# Reading a nanobody's interface with a DUF3791 protein

A tyrosine in a loop near the end of the target chain lay ringed by nanobody side chains at the start of this series. The target was a bacterial DUF3791 domain-containing protein. Every structure and effect on binding described here is a prediction model's guess, presumably a reasonable one, and none was measured.

Target: MTDLKKKINYTVVCIAEFADRFDIAVKDAFNYLYKYQGIAFLKEHYDIEHTLSIDDAIDDLIIVCSNNGGYLK

Starting nanobody: EVQLVESGGGVVQPGGSLRLSCAASGFTFSERIMYWYRQAAGIERELIASIDTSGFTLYVKSVKGRFTISRDNSENTMYLQMNSLRAEDTGLYYCATEPGYYRRSRESLHWGQGTLVTVSS

Structure prediction before any mutation:
Amino acid sequence: MTDLKKKINYTVVCIAEFADRFDIAVKDAFNYLYKYQGIAFLKEHYDIEHTLSIDDAIDDLIIVCSNNGGYLK
Amino acid sequence: EVQLVESGGGVVQPGGSLRLSCAASGFTFSERIMYWYRQAAGIERELIASIDTSGFTLYVKSVKGRFTISRDNSENTMYLQMNSLRAEDTGLYYCATEPGYYRRSRESLHWGQGTLVTVSS
């Protein structure tokens, strides 16, 4: 699997797990994460984030979004 | 002092509609994220919808497509239009907001007293 495909697959998993954490639709989770810089964070920090548990990665996304105007906790 | 007062609750048949209002005072309404929560008997309060300062809205899956959150910053009022109501929508409905804009103080919410919605045949 190419490095780009691995990053895309990881991002998709994170979006789905974020959606499950907050009981929202996957599309809404993507829109929220995009608006509040969560998607950008995953792209920029993939090398570290993909080594964490999914729950730890979701916790990081919550913090990143919160620092960028987000409100889901 | 932050004050949030919900109104518009009542008894309605399944398939019916209600519109809830949340009158806000004691803070700059246009600069706060606003929330609707609900609480059924024996269950913890659950977030059902939010609206941020730019008008971006978010809904939990159980209400998406049936409920619409909106705000009127000139009247310091948030609304919840509830359509296609079901028995499981019965509960106390609360409006809520965060204490301020500092992101590090996102742990506490201010709550209204709630308005009761009963969906029964």

Numbering runs sequentially along each chain, not by an antibody scheme. The tyrosine, target Y71, lay against the binder's I33, Y35 and S50. Other binder residues in CDR2 met the target's helical N31, Y32, K35 and Y36. From the binder's framework, K61 made a backbone hydrogen bond to target D23, and K64 formed a salt bridge with target D28. Each design edited the incumbent, the best nanobody so far, and was compared with it.

## 1. Positions 32, 54 and 108

Changing R to Y at position 32, S to D at position 54 and S to D at position 108 was predicted to boost binding greatly. In CDR2, the serine's hydrogen bond to target K35 became a salt bridge. Positions 32 (CDR1) and 108 (CDR3) made no consistent contact before or after. The charge pairing is a plausible cause, though it was not isolated. All three edits entered the incumbent.

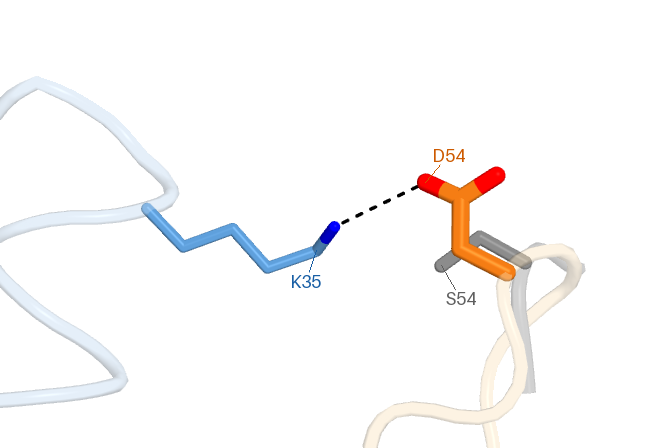
S to D at position 54 beside target K35, with the old side chain gray, the new one orange and the target blue. Throughout, dashed lines are the polar contacts of just the one model drawn; the text goes by what most predictions agree on, which may be fewer bonds.

## 2. Position 56

With F to V at position 56, the design ranked worse and was set aside. This CDR2 phenylalanine had rested on target N31, Y32 and K35, whereas valine only grazed K35. Binder L58 also exchanged its contact with target Y32 for one with I24. Valine was probably too short to cover the helix surface.

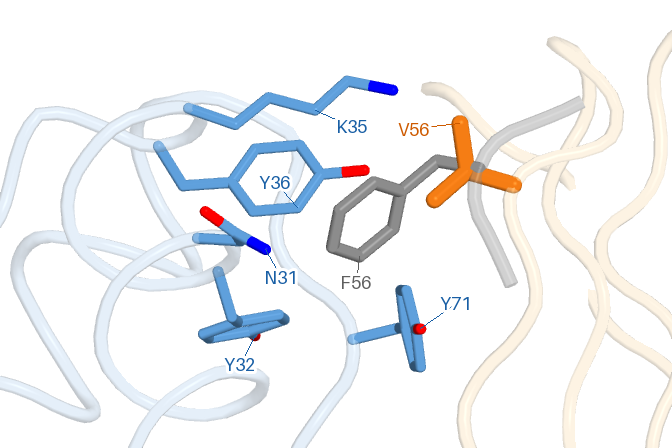
F to V at position 56, with target N31, Y32 and K35.

## 3. Position 52

Replacing D with L at position 52 made the nanobody far less likely to bind, by the model. The CDR2 aspartate had formed a salt bridge with target K35 and a hydrogen bond to target Y36. Leucine is similar in size but can do neither, which may explain why the model found no reliable placement. The incumbent kept D52.

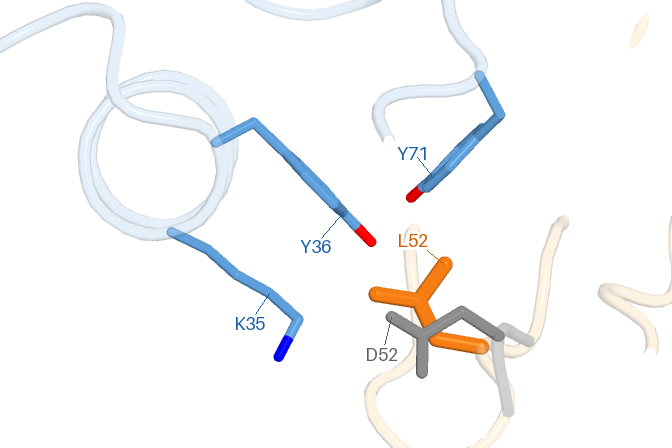
D to L at position 52, with target K35, Y36 and Y71.

## 4. Positions 33, 103 and 106

I to W at position 33, R to Y at position 103 and R to V at position 106 together came out far behind in the prediction and were dropped. I33 in CDR1 had touched target Y71, and R103 in CDR3 target G69, while R106 had no regular partner. The new arrangement was uncertain. Tryptophan may have crowded Y71, but no edit could be singled out.

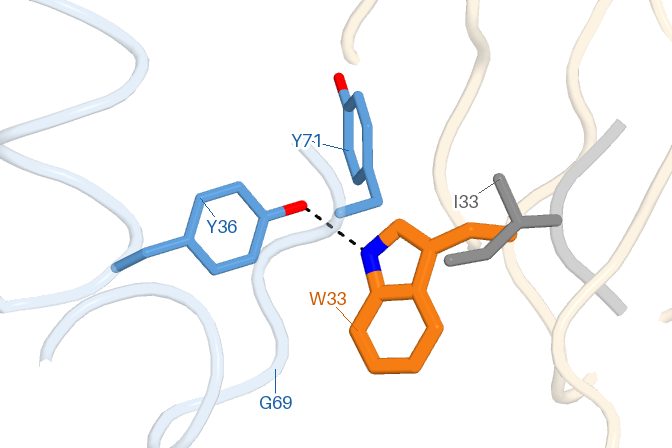
I to W at position 33, with target Y36, G69 and Y71.

## 5. Position 106

R to G at position 106 was predicted to improve binding, and this design became the incumbent. Neither residue at this CDR3 position held a lasting contact with the target. The only addition brought binder R103 near target K73, a normally unfavorable meeting of like charges, so the contacts did not explain the gain.

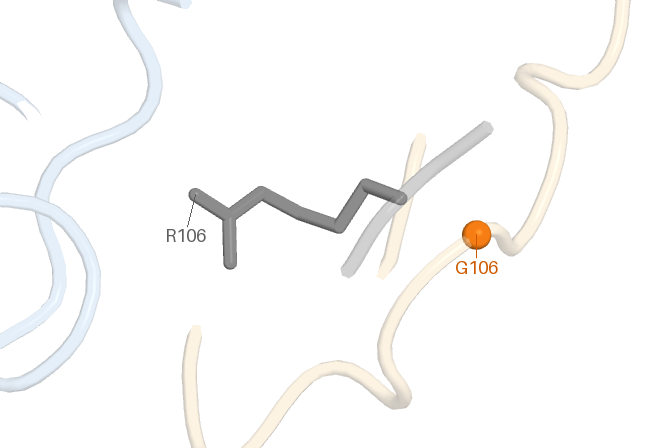
R to G at position 106, with the old binder laid onto the new pose and no target residue close enough to draw.

## 6. Positions 52, 56 and 101

A design combining D to H at position 52, F to R at position 56 and Y to R at position 101 ranked far worse. It could not be placed with confidence and was discarded. CDR2 lost both a carboxylate and a ring that had engaged target K35, and arginine there may have repelled the lysine. Y101 in CDR3 had made no stable contact.

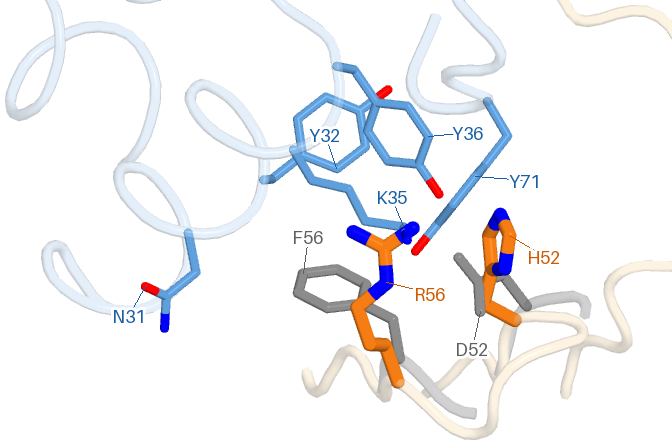
F to R at position 56 and D to H at position 52, laid onto the earlier pose, with target N31, Y32, K35 and Y36.

## 7. Position 35

Y to W at position 35 was predicted to diminish binding sharply, so the tyrosine stayed. The larger CDR1 ring still lay against target Y71. However, binder D52 lost its salt bridge to target K35, and binder R103 lost its hydrogen bond to the backbone of target G70 and its proximity to K73. The extra bulk perhaps nudged the wider interface out of register.

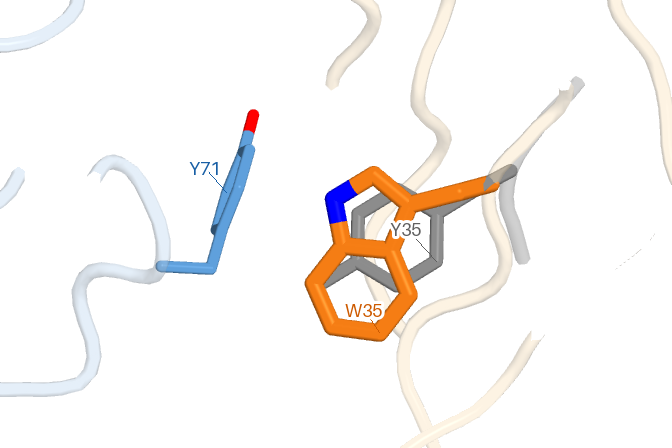
Y to W at position 35, next to target Y71.

## 8. Position 56

F to V at position 56, now made on the incumbent carrying G106, ranked far worse and was not kept. Packing against target N31, Y32 and K35 again shrank to a faint touch on K35. Binder L58 lost target Y32, and binder R103 moved away from target K73. The ring thus outranked valine in both backgrounds.

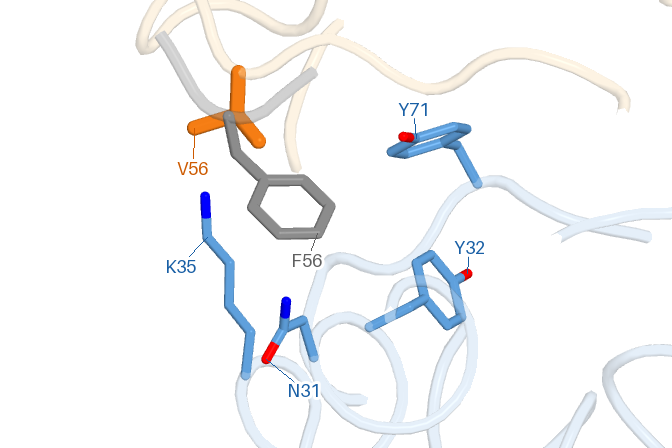
F to V at position 56, among target N31, Y32, K35 and Y71.

## 9. Position 56

The edit of F to D at position 56 came out behind in the prediction, leaving the incumbent unchanged. Aspartate traded the ring's packing for a salt bridge with target K35, and binder L58 again lost target Y32. The setback was smaller than valine's on the same incumbent, suggesting that a complementary charge partly made up for the missing ring.

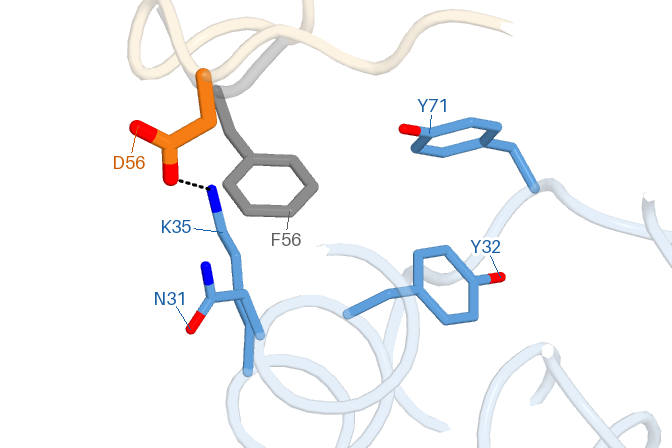
F to D at position 56, with target N31, Y32 and K35.

## 10. Positions 56, 59 and 98

Together, F to D at position 56, Y to R at position 59 and E to W at position 98 were predicted to impair binding severely, and none was retained. Besides the phenylalanine, this removed a CDR2 tyrosine that brushed target I24 and D28, and a CDR3 glutamate paired with target K73. No dependable complex emerged. Losing that salt bridge may have compounded the loss of the ring.

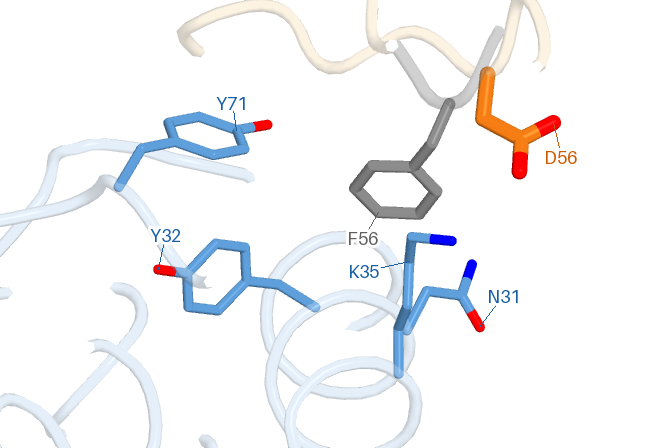
F to D at position 56, laid onto the earlier pose, with target N31, Y32 and K35.

## 11. Positions 58, 59 and 101

The design with L to P at position 58, Y to A at position 59 and Y to E at position 101 ranked far worse and was dropped. L58 in CDR2 had nestled among target D28, Y32, Y71 and L72, whereas the two replaced tyrosines made little or no contact. The model left the binding mode unresolved. Proline could have cost that packing and distorted the backbone, but it was not tested alone.

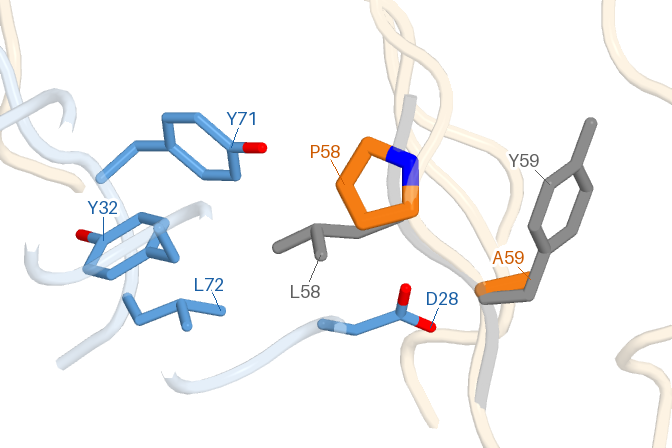
L to P at position 58 and Y to A at position 59, laid onto the earlier pose, with target D28, Y32, Y71 and L72.

## 12. Position 56

By the model, F to T at position 56 left the nanobody much less likely to bind. Short and branched like valine, threonine scarcely reached target K35. Binder D52 also lost its salt bridge to that lysine, L58 its packing on target Y32, and R103 its hydrogen bond to target G70. The phenylalanine, which was retained, seemed to steady contacts beyond its own.

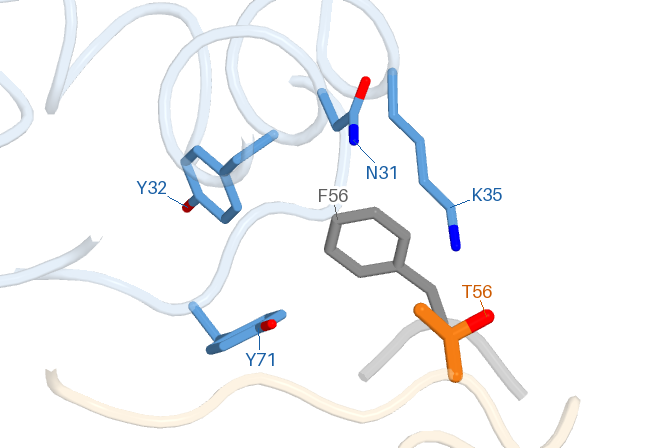
F to T at position 56, with target N31, Y32 and K35.

## 13. Position 52

D to Y at position 52 fell far behind in the prediction and was rejected. The aspartate's links to target K35 and Y36 gave way to an uncertain complex. Tyrosine can hydrogen bond but, like leucine, is uncharged, so both results pointed to a need for a compact acidic side chain.

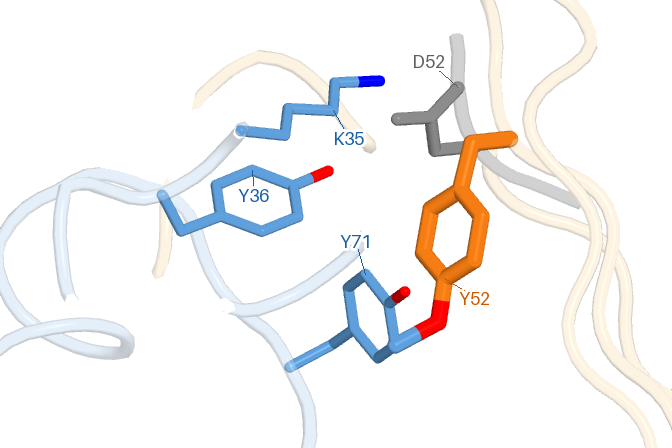
D to Y at position 52, with target K35, Y36 and Y71.

## 14. Positions 54, 56 and 98

D to S at position 54, F to R at position 56 and E to R at position 98 were jointly predicted to diminish binding greatly. The edits removed acids paired with target K35 and K73, along with the ring on the helix, and no trustworthy placement remained. Arginines facing those lysines were probably repelled, though the effects could not be separated. The incumbent stood.

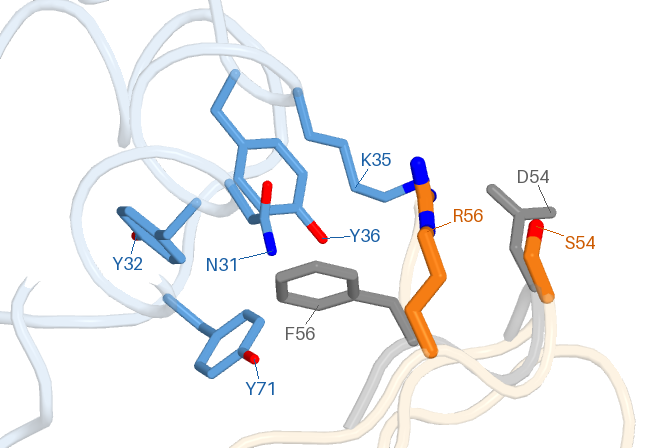
F to R at position 56 and D to S at position 54, laid onto the earlier pose, with target N31, Y32, K35 and Y36.

## 15. Positions 50, 54 and 59

Three CDR2 edits, S to D at position 50, D to I at position 54 and Y to W at position 59, ranked far worse and were abandoned. S50 had hydrogen bonded to target Y71, D54 had paired with target K35, and Y59 had skimmed target I24 and D28. The model could not settle on a complex. Burying a charge beside Y71 and losing a salt bridge are both possible causes.

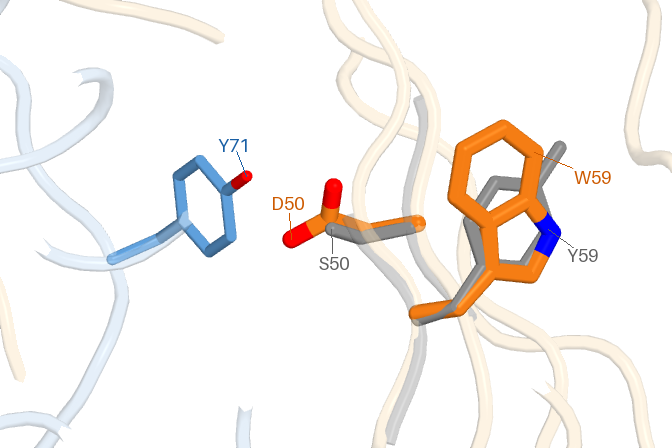
S to D at position 50 and Y to W at position 59, laid onto the earlier pose, with target Y71.

## 16. Position 100

With G to Q at position 100, the design came out ahead in the prediction and became the incumbent. The CDR3 glycine had made no persistent contact. Glutamine hydrogen bonded to target Y36 and the backbone of target G69, and also rested against G69. Its long, neutral side chain, tipped with an amide, appeared well suited to bridging helix and loop.

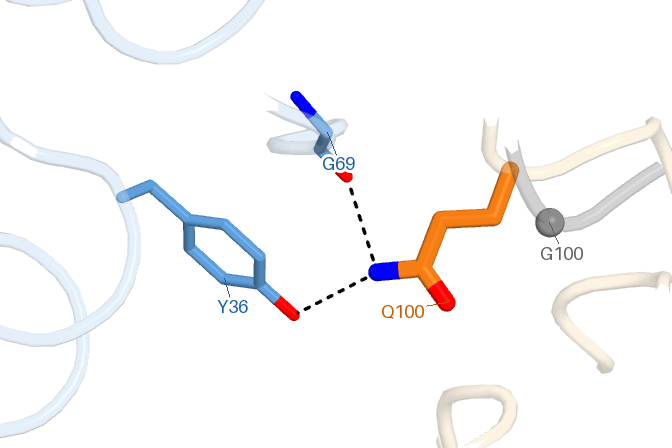
G to Q at position 100, with target Y36 and G69.

## 17. Position 59

On its own, Y to W at position 59 ranked worse, and tyrosine was kept. Both rings made only glancing contact with target I24 and D28, so the contacts offered no explanation.

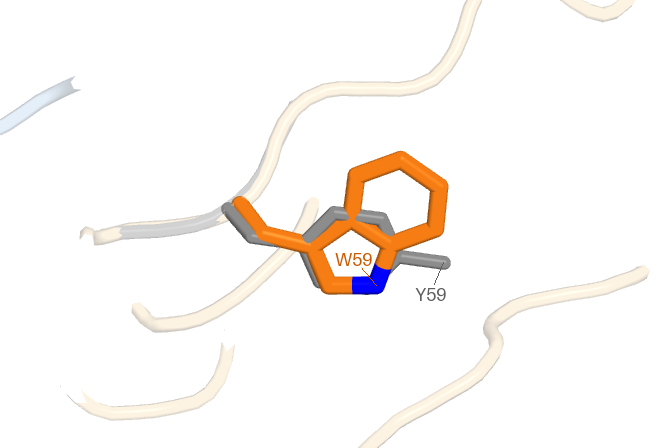
Y to W at position 59, with no target residue near enough to draw.

## 18. Positions 56, 100 and 101

Combining F to R at position 56, Q to R at position 100 and Y to R at position 101 was predicted to impair binding heavily. Gone were the ring on the helix, the bridging glutamine and a tyrosine that by now leaned on target G69. The placement became unreliable, perhaps partly because added positive charge suited this lysine-bearing site poorly. None of the edits was kept.

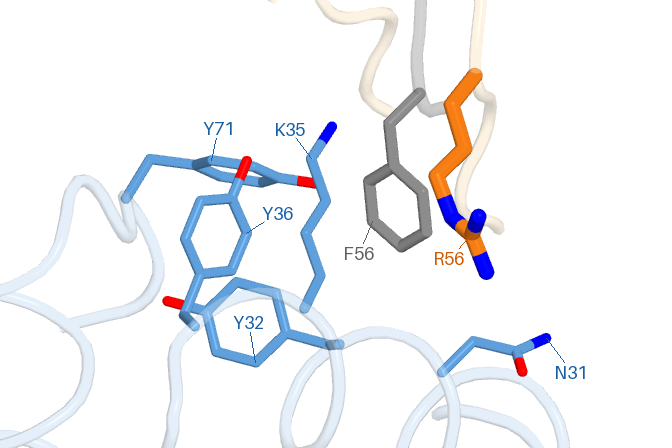
F to R at position 56, with target N31, Y32, K35 and Y36.

## 19. Position 33

I to G at position 33 made binding far less likely, by the model, and was not adopted. Glycine gave up the isoleucine's packing against target Y71, and binder Q100 lost its contacts with target Y36 and G69. The isoleucine may therefore have helped CDR1 hold CDR3 against the target.

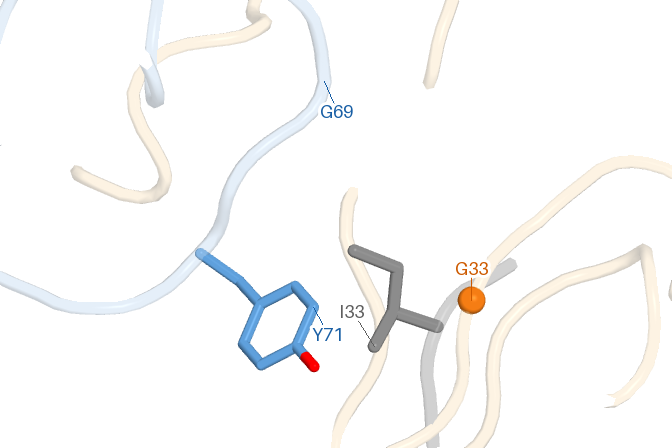
I to G at position 33, with target G69 and Y71.

## What this target wants from a binder

Design 16 was the best overall, ranking far better than the start, with a confidently predicted interface. It carried Y32, D54 and D108 from design 1, G106 from design 5, and its own Q100.

Final nanobody: EVQLVESGGGVVQPGGSLRLSCAASGFTFSEYIMYWYRQAAGIERELIASIDTDGFTLYVKSVKGRFTISRDNSENTMYLQMNSLRAEDTGLYYCATEPQYYRRSGEDLHWGQGTLVTVSS

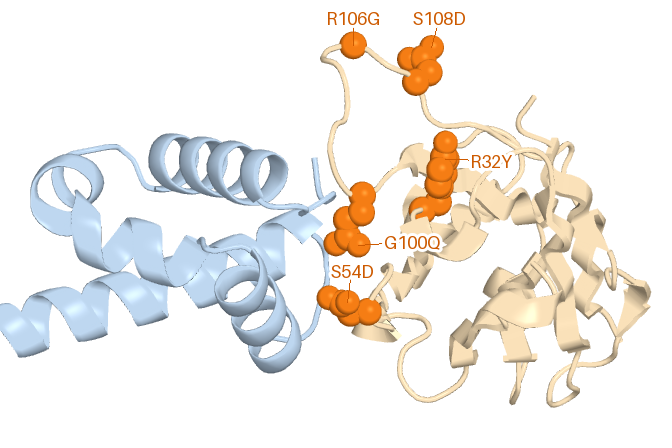
The whole final complex, with the target pale blue, the binder pale orange and side chains that differ from the start as orange spheres.

Around target Y71, the predictions favor a close fit from the binder's hydrophobic I33 and L58, aromatic Y35 and small, hydrogen-bonding S50. Along the helix bearing target K35, they favor a short acid at binder position 52, probably another at 54, and a phenyl ring at 56. In CDR3, they favor glutamine at 100 to link target Y36 with G69 and, for unclear reasons, glycine over arginine at 106. Binder E98, K61 and K64 added polar contacts whose importance was not tested individually.

The predictions disfavor shrinking binder positions 33 or 56, replacing the acid at 52, and enlarging 35 or 59 to tryptophan. Arginines facing the target's lysines and proline at 58 also look best avoided, although that evidence came only from combined edits.